# A minibinder against holo-[acyl-carrier-protein] synthase

The binder covers a largely helical face of holo-[acyl-carrier-protein] synthase from Negativicutes, where hydrophobic side chains lie among charged ones, bordered by a strand and loops. All structures and binding effects here are computed estimates, still to be confirmed by experiment.

Target sequence: MIIGTGIDIIEIDRIKAAIIRQSFVERVFTLSERQYCESRGLQKASSYAARFAGKEAIMKAFGTGLAGGSLQDIEIFLNDKGCPHVNLSGQFAALARELGVSSIHISLTHAREYAAAQAILWGGK

Starting binder, 67 residues: NEEKKKKKMEEILELLEKAKEMFKNGEISEDQFKFLLLLLRKARAANEAGDDAGYELYMELVKDVMQ

Predicted structure:
């Protein structure tokens, strides 16, 4: 059953302006996320923005705010088919186990000005 | 509790005024300023909800963008 849902949308230009600050990038994004986004050329800012929205959507789906964790504890990656997946660590992994989350479904999209993400926590407890 | 939330609200307002000054002085771009306003709104919402970790995260992100 659905344990929680979340959605988030953000202007790409706001993220484009934030990622010029290395400390912001390092506080929010994992090394793997940074390596992927930095490889995206003209899609660099939209790739970062979609992942920021994805992390916000996951937090909203849990409904707990940050719950003592960090945004790096929510890692978004693409599988070999280009489909986004979520890897939870730290406090969010513990919360997922407590709530009986068996799978996490995430969708990322962007248009010219905005990136958006939707998250669904699936399972049962 | 209420005194702690009031102190955090004062810190949010202080950084808001600093962000306005930095934008007025050309130290940050308009898009950086807009993102700072979004982050400060999120810090306020976290403070009002008693989400201390969220408050601290968003305040640290504000400081990152200001540097």
């Amino acid at each position: 059953m659905i344990i929680g849902t979340g959605i988030d949308i953000i202007e790409i230009d706001r993220i484009k302006a934030a990622i010029i600050r290395q400390s912001f990038v390092e506080r929010v994004f994992t090394l793997s996320e940074r390596q992927y986004c930095e490889s995206r050329g003209l899609q660099k800012a939209s790739s970062y923005a979609a992942r920021f929205a994805g992390k916000e959507a996951i937090m909203k789906a849990f409904g707990t705010g940050l719950a003592g964790g960090s945004l790096q504890d929510i890692e978004i990656f693409l599988n070999d088919k280009g489909c986004p997946h979520v890897n939870l660590s730290g406090q969010f992994a513990a919360l997922a186990r407590e709530l009986g989350v068996s799978s996490i479904h995430i969708s990322l999209t962007h248009a010219r000005e905005y990136a958006a993400a939707q998250a669904i926590l699936w399972g049962g407890k | 509790n209420e005194e702690k939330k009031k102190k955090k609200m004062e810190e949010i307002l202080e950084l808001l005024e600093k962000a306005k000054e930095m934008f007025k002085n050309g130290e940050i771009s308009e898009d950086q300023f807009k993102f700072l306003l979004l982050l400060l709104r999120k810090a306020r919402a976290a403070n009002e909800a008693g989400d201390d970790a969220g408050y601290e995260l968003y305040m640290e992100l504000v400081k990152d963008v200001m540097q």

The binder's second helix lies against target Ile10, Arg14 and Ala17, while its third runs from target Leu66 toward Phe24 and Arg27. Each mutant is compared with the parent sequence, the best design up to that point. Substitutions always refer to the binder.

## Mutant 1

Changing Ser29 to Asn, Phe35 to Val, Glu60 to Asp and Asp64 to Glu is predicted to impair binding severely, so the parent stays. In the second helix, Phe35 packs against target Ile10, Arg14, Ile15, Ala18, Phe24 and Phe52, whereas valine reaches only Ala17 and Ala18. Both new acids keep salt bridges to target Arg27, which makes the missing ring the likeliest cause.

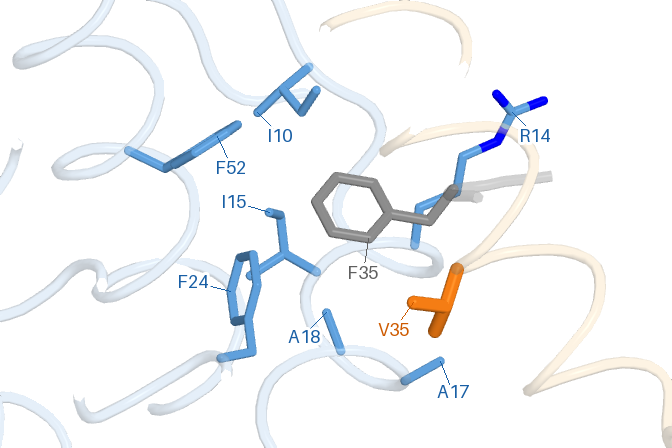
Phe35 to Val near target Ile10, Phe24 and Phe52, with the old side chain gray, the new one orange and target residues blue. These views use one predicted model apiece and draw its polar contacts as dashes; a bond that most other predictions lack is treated as absent in the text.

## Mutant 2

With Tyr58 to His and Val65 to Leu, the modelled interaction is essentially unchanged, and the parent is kept. Both sit in the third helix. Histidine preserves the hydrogen bond to target Glu56, and leucine still covers target Phe24 while adding packing against Arg21.

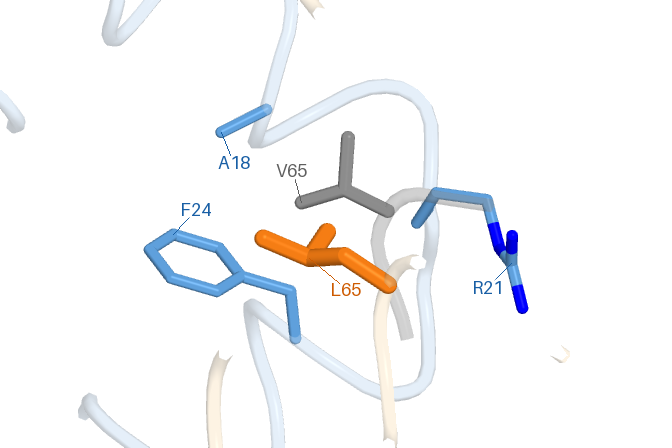
Val65 to Leu beside target Ala18, Arg21 and Phe24.

## Mutant 3

Ala53 to Gly and Asp64 to Ala are together predicted to improve binding, and this mutant becomes the parent. Ala64 gives up a salt bridge to target Arg27 but stays against Ser23 and Phe24, with a backbone hydrogen bond to Ser23. Gly53 loses most of its contact with target Leu66. Smaller residues may let the third helix settle better, although neither substitution is tested alone.

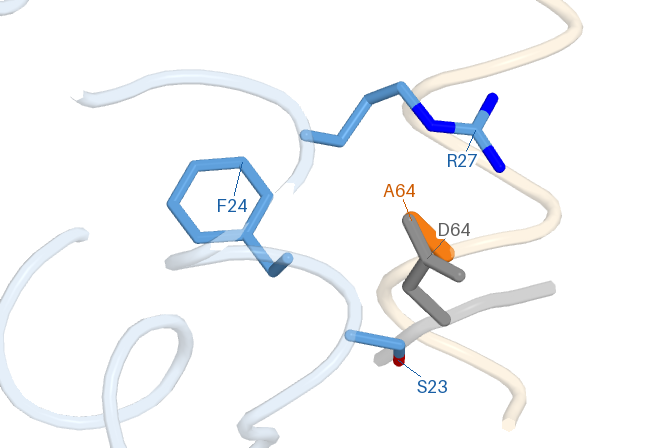
Asp64 to Ala beside target Ser23, Phe24 and Arg27.

## Mutant 4

The predicted effect of Gln32 to Leu with Gly54 to Ala is positive, and both are carried forward. Gln32 hydrogen-bonds to the backbone of target Ala17; leucine instead packs on both Ala17 and Ala18, a plausible match for their methyl groups. Ala54 only grazes target Leu66, as glycine does, but may steady the third helix.

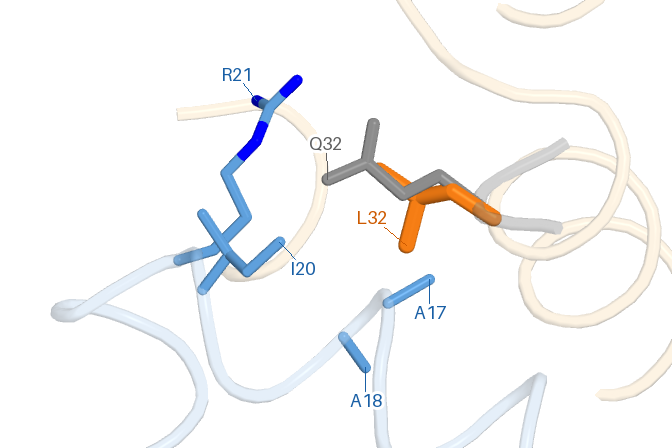
Gln32 to Leu near target Ala17, Ala18 and Arg21.

## Mutant 5

Leu39 to Thr, Ala54 to Val, Glu60 to Asp and Leu61 to Phe are predicted to be very harmful, and are discarded. No reliable binding arrangement emerges, so the new contacts are unknown. In the parent, Glu60 and Leu61 both meet target Arg27. Threonine and valine, being branched near the backbone, might also weaken the helices.

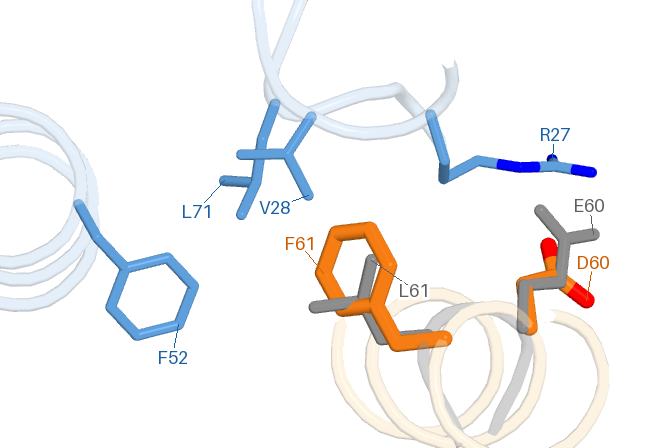
Leu61 to Phe and Glu60 to Asp, overlaid on the parent's pose near target Arg27, Val28 and Phe52.

## Mutant 6

The modelled interaction gets much weaker with Phe35 to Ala, Lys42 to Met, Gly53 to Lys and Ala64 to Asp; the parent stands. The binder's placement becomes uncertain. Alanine cannot fill the space of the Phe35 ring, and methionine cannot reproduce the salt bridge from Lys42 to target Glu56. Either loss could contribute.

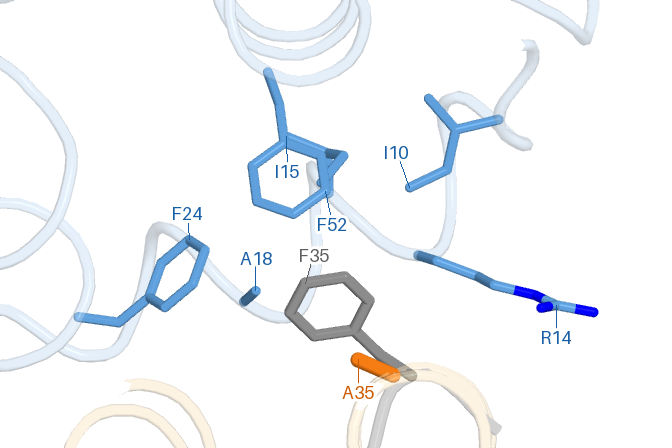
Phe35 to Ala, overlaid on the parent's pose among target Ile10, Ile15, Phe24 and Phe52.

## Mutant 7

Asp31 to Asn, Lys42 to Arg, Leu57 to Phe and Glu60 to Ile have a strongly negative predicted effect and are dropped. Leu57 fits against target Met59, Leu71 and Phe92; phenylalanine loses Phe92 and meets Glu56 and Leu66, suggesting a poorer fit. Ile60 forfeits the salt bridge to target Arg27. Arg42 adds one to target Asp8, and Asn31 removes a like-charge pairing, but the combination still falls short.

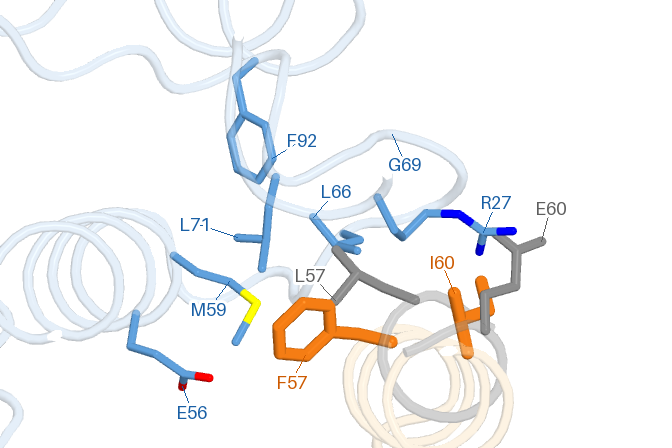
Leu57 to Phe and Glu60 to Ile, with target Arg27, Met59, Leu71 and Phe92.

## Mutant 8

Changing both Glu27 and Asp31 to Trp is predicted to impair binding, leaving the parent in place. Loop position 27 scarcely reaches target Arg21 in either form. Trp31 spreads over target Glu11, Asp13 and Arg14, and this charged surface may be a poor partner for a large aromatic ring.

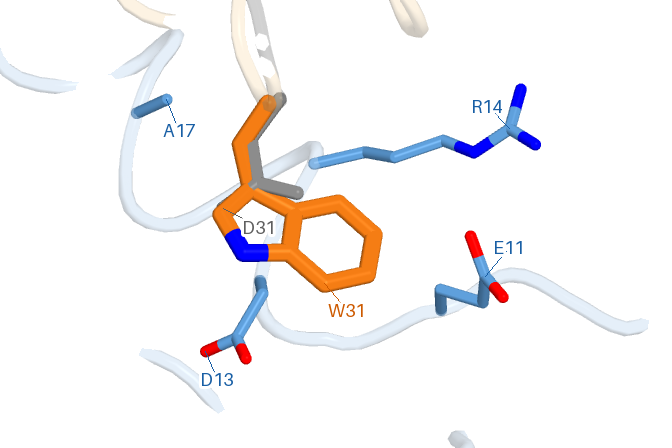
Asp31 to Trp beside target Glu11, Asp13 and Arg14.

## Mutant 9

Asp52 to Val with Leu57 to Ile is predicted to be harmless but no advance, so the parent is retained. Position 52 has no lasting contact with the target either way. Isoleucine keeps leucine's hydrophobic partners, target Met59, Leu71 and Phe92, and adds Gly69.

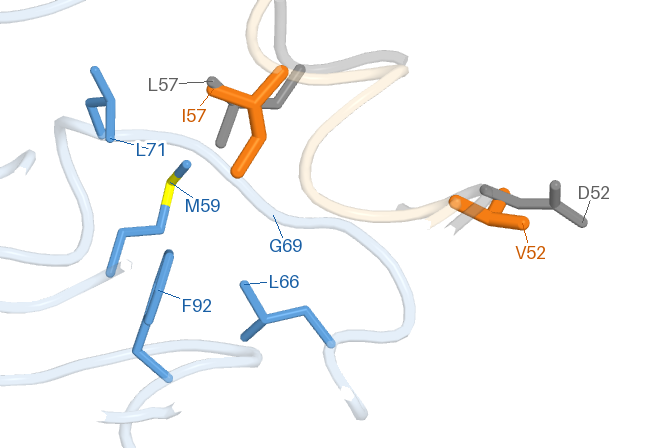
Leu57 to Ile and Asp52 to Val, with target Met59, Gly69, Leu71 and Phe92.

## Mutant 10

With Lys34 to Gly, Lys42 to Arg, Leu57 to Ile and Tyr58 to His, the modelled interaction gets stronger, giving a new parent. Arg42 bridges target Asp8 as well as Glu56, Ile57 adds target Gly69, and His58 keeps the hydrogen bond to target Glu56. Gly34 removes a positive side chain that lay against target Arg14, perhaps easing repulsion. The gain cannot be assigned to any one substitution.

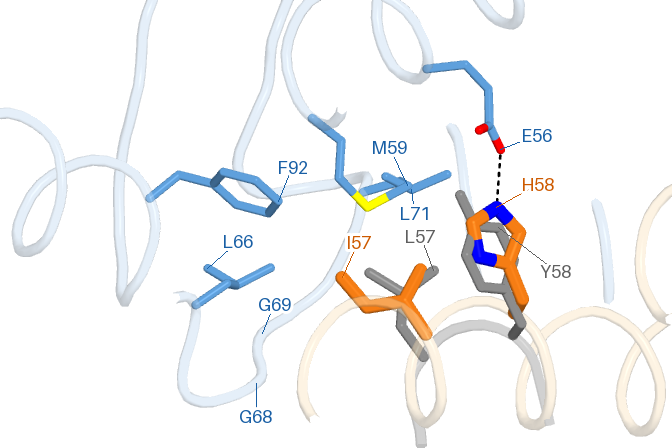
Leu57 to Ile and Tyr58 to His near target Glu56, Met59, Gly69 and Leu71.

## Mutant 11

The predicted effect of Phe35 to Ile and Ile57 to Val is negative, and neither is kept. Ile35 retains only target Arg14 from the ring's broad footprint, while Val57 loses target Gly69 and Phe92. Both remain hydrophobic, so size and shape probably matter here too.

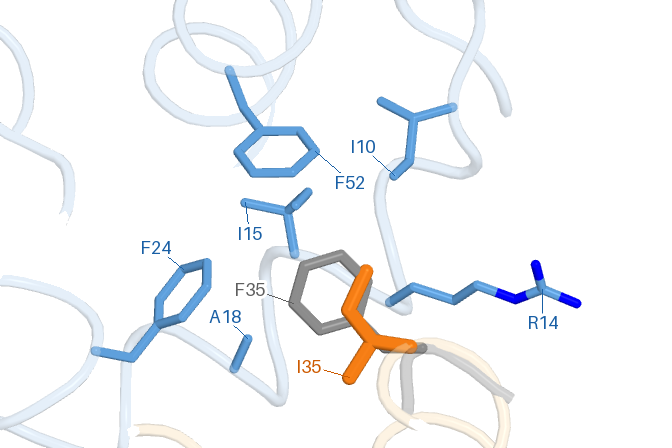
Phe35 to Ile among target Ile10, Arg14, Phe24 and Phe52.

## Mutant 12

Asp52 to Leu and Ala64 to Lys are predicted to impair binding greatly, and the parent is unchanged. The complex cannot be modelled with confidence. Since position 52 tolerates valine in mutant 9, suspicion falls on the lysine, which would bring bulk and positive charge near target Ser23 and Arg27.

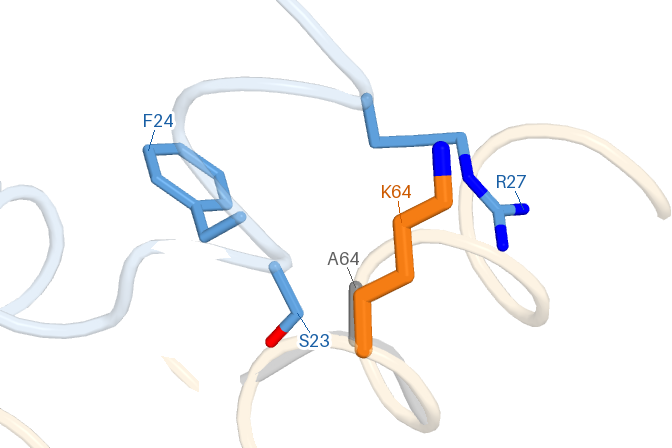
Ala64 to Lys, overlaid on the parent's pose beside target Ser23, Phe24 and Arg27.

## Mutant 13

Arg42 to Lys and Glu60 to Asn have a neutral predicted effect and are not adopted. Here lysine bridges target Asp8 and Glu56 just as arginine does. Asn60 rests on target Arg27 without a salt bridge, suggesting that this ion pair is dispensable.

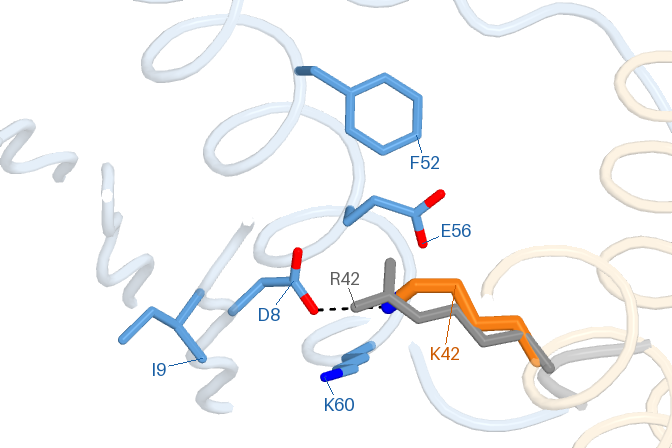
Arg42 to Lys near target Asp8, Glu56 and Lys60.

## Mutant 14

Changing Asp31, Asp51, Glu56 and Val65 all to Asn is predicted to be very harmful, so the parent remains. Val65 packs on target Phe24 and forms a backbone hydrogen bond to Arg21; polar asparagine holds neither. Position 31 leaves target Asp13, and loop position 51 leaves target Thr64. Binder position 56 has no stable contact before or after. Losses at both ends suggest that the binder shifts.

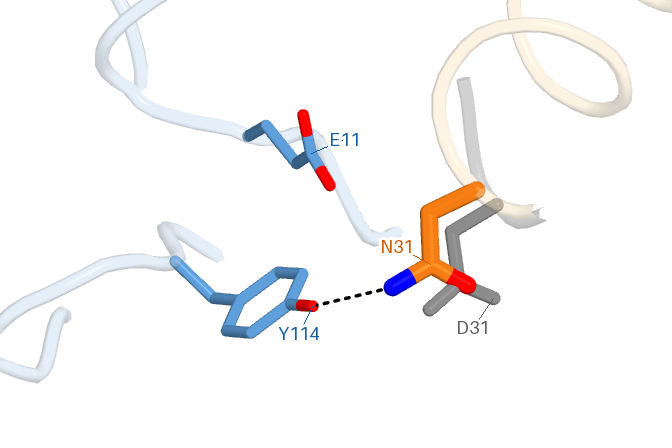
Asp31 to Asn, with the parent overlaid on the mutant's pose near target Glu11 and Tyr114.

## Mutant 15

The modelled interaction gets weaker with Leu38 to Trp and Asp51 to Tyr, and both are set aside. Leu38 only brushes target Ile10 and Arg14, whereas tryptophan packs on Ile10, Phe52 and Glu56. Tyr51 keeps the contact with target Thr64. Binder Leu61 loses target Arg27, but the contacts do not clearly explain the decline.

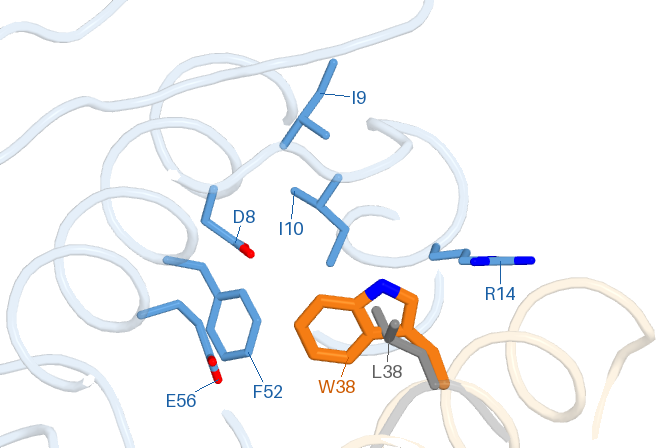
Leu38 to Trp near target Ile10, Phe52 and Glu56.

## Mutant 16

For Asp31 to Asn, Asp51 to Asn, Asp52 to Val and Val65 to Phe, the predicted effect is strongly negative, and the parent is kept. No dependable complex is obtained. The first two substitutions also occur in mutant 14, but so does a change at position 65, against target Phe24, so the cause remains open.

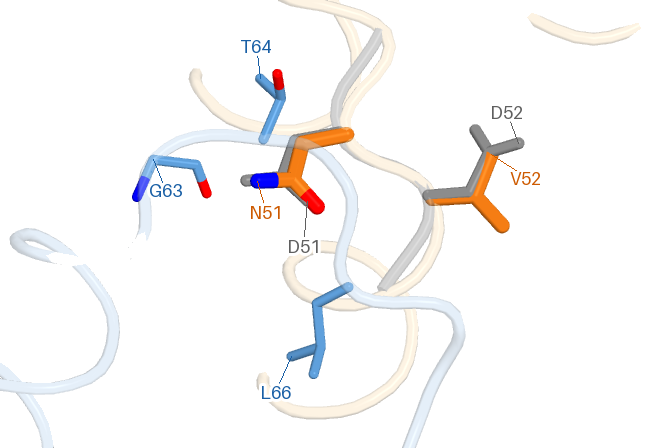
Asp51 to Asn and Asp52 to Val, overlaid on the parent's pose near target Gly63, Thr64 and Leu66.

## Mutant 17

Leu61 to Phe with Ala64 to Tyr is predicted to impair binding sharply and is not carried forward. Phe61 keeps target Arg27 and Val28 but trades Phe52 for Phe24 and Leu71. Tyr64 stays on target Ser23 and adds Arg27. Despite the extra contacts, two rings on adjacent turns may be too bulky for the third helix to seat well.

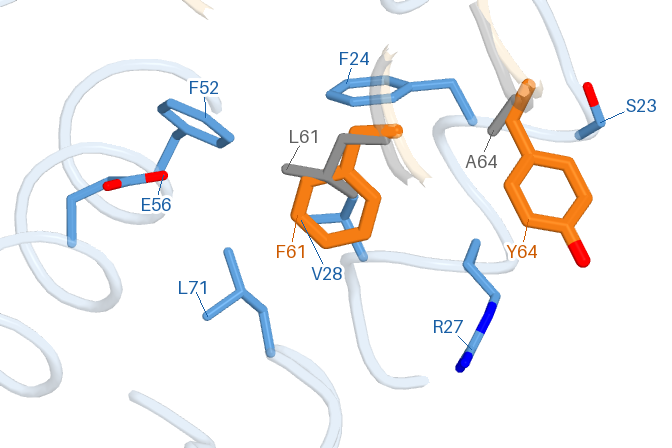
Leu61 to Phe and Ala64 to Tyr near target Ser23, Phe24, Arg27 and Phe52.

## The resulting design

The best design is mutant 10, which also carries the substitutions of mutants 3 and 4. Its interface is modelled with confidence, and it is predicted to bind far better than the starting design.

Final sequence: NEEKKKKKMEEILELLEKAKEMFKNGEISEDLFGFLLLLLRRARAANEAGDDGAYEIHMELVKAVMQ

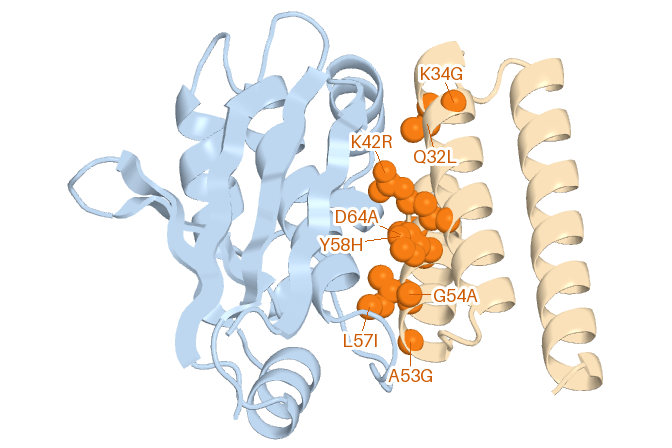
The final complex, with the target pale blue, the binder pale orange and side chains that differ from the start as orange spheres.

## What this target wants

The predictions favor a hydrophobic interface centred on binder Phe35, whose ring spans target Ile10, Ile15, Phe24 and Phe52. Around it they favor medium aliphatic side chains on the binder: leucine at 32 over target Ala17 and Ala18, isoleucine or leucine at 57 against target Met59, Leu71 and Phe92, leucine at 61 by target Val28, and valine or leucine at 65 on target Phe24. Small alanine suits position 64, beside target Ser23.

Among polar contacts, the favored designs have arginine or lysine at binder position 42, facing target Asp8 and Glu56, and histidine or tyrosine at 58 to hydrogen-bond with that glutamate. The salt bridge from binder Glu60 appears optional.

The predictions disfavor shrinking Phe35, placing long or charged residues at 64, and adding aromatic bulk at 31, 38, 57 or 61. Every mutant that replaces binder Asp31 or Asp51 also fares worse. Because substitutions always come in groups, each of these preferences is an inference.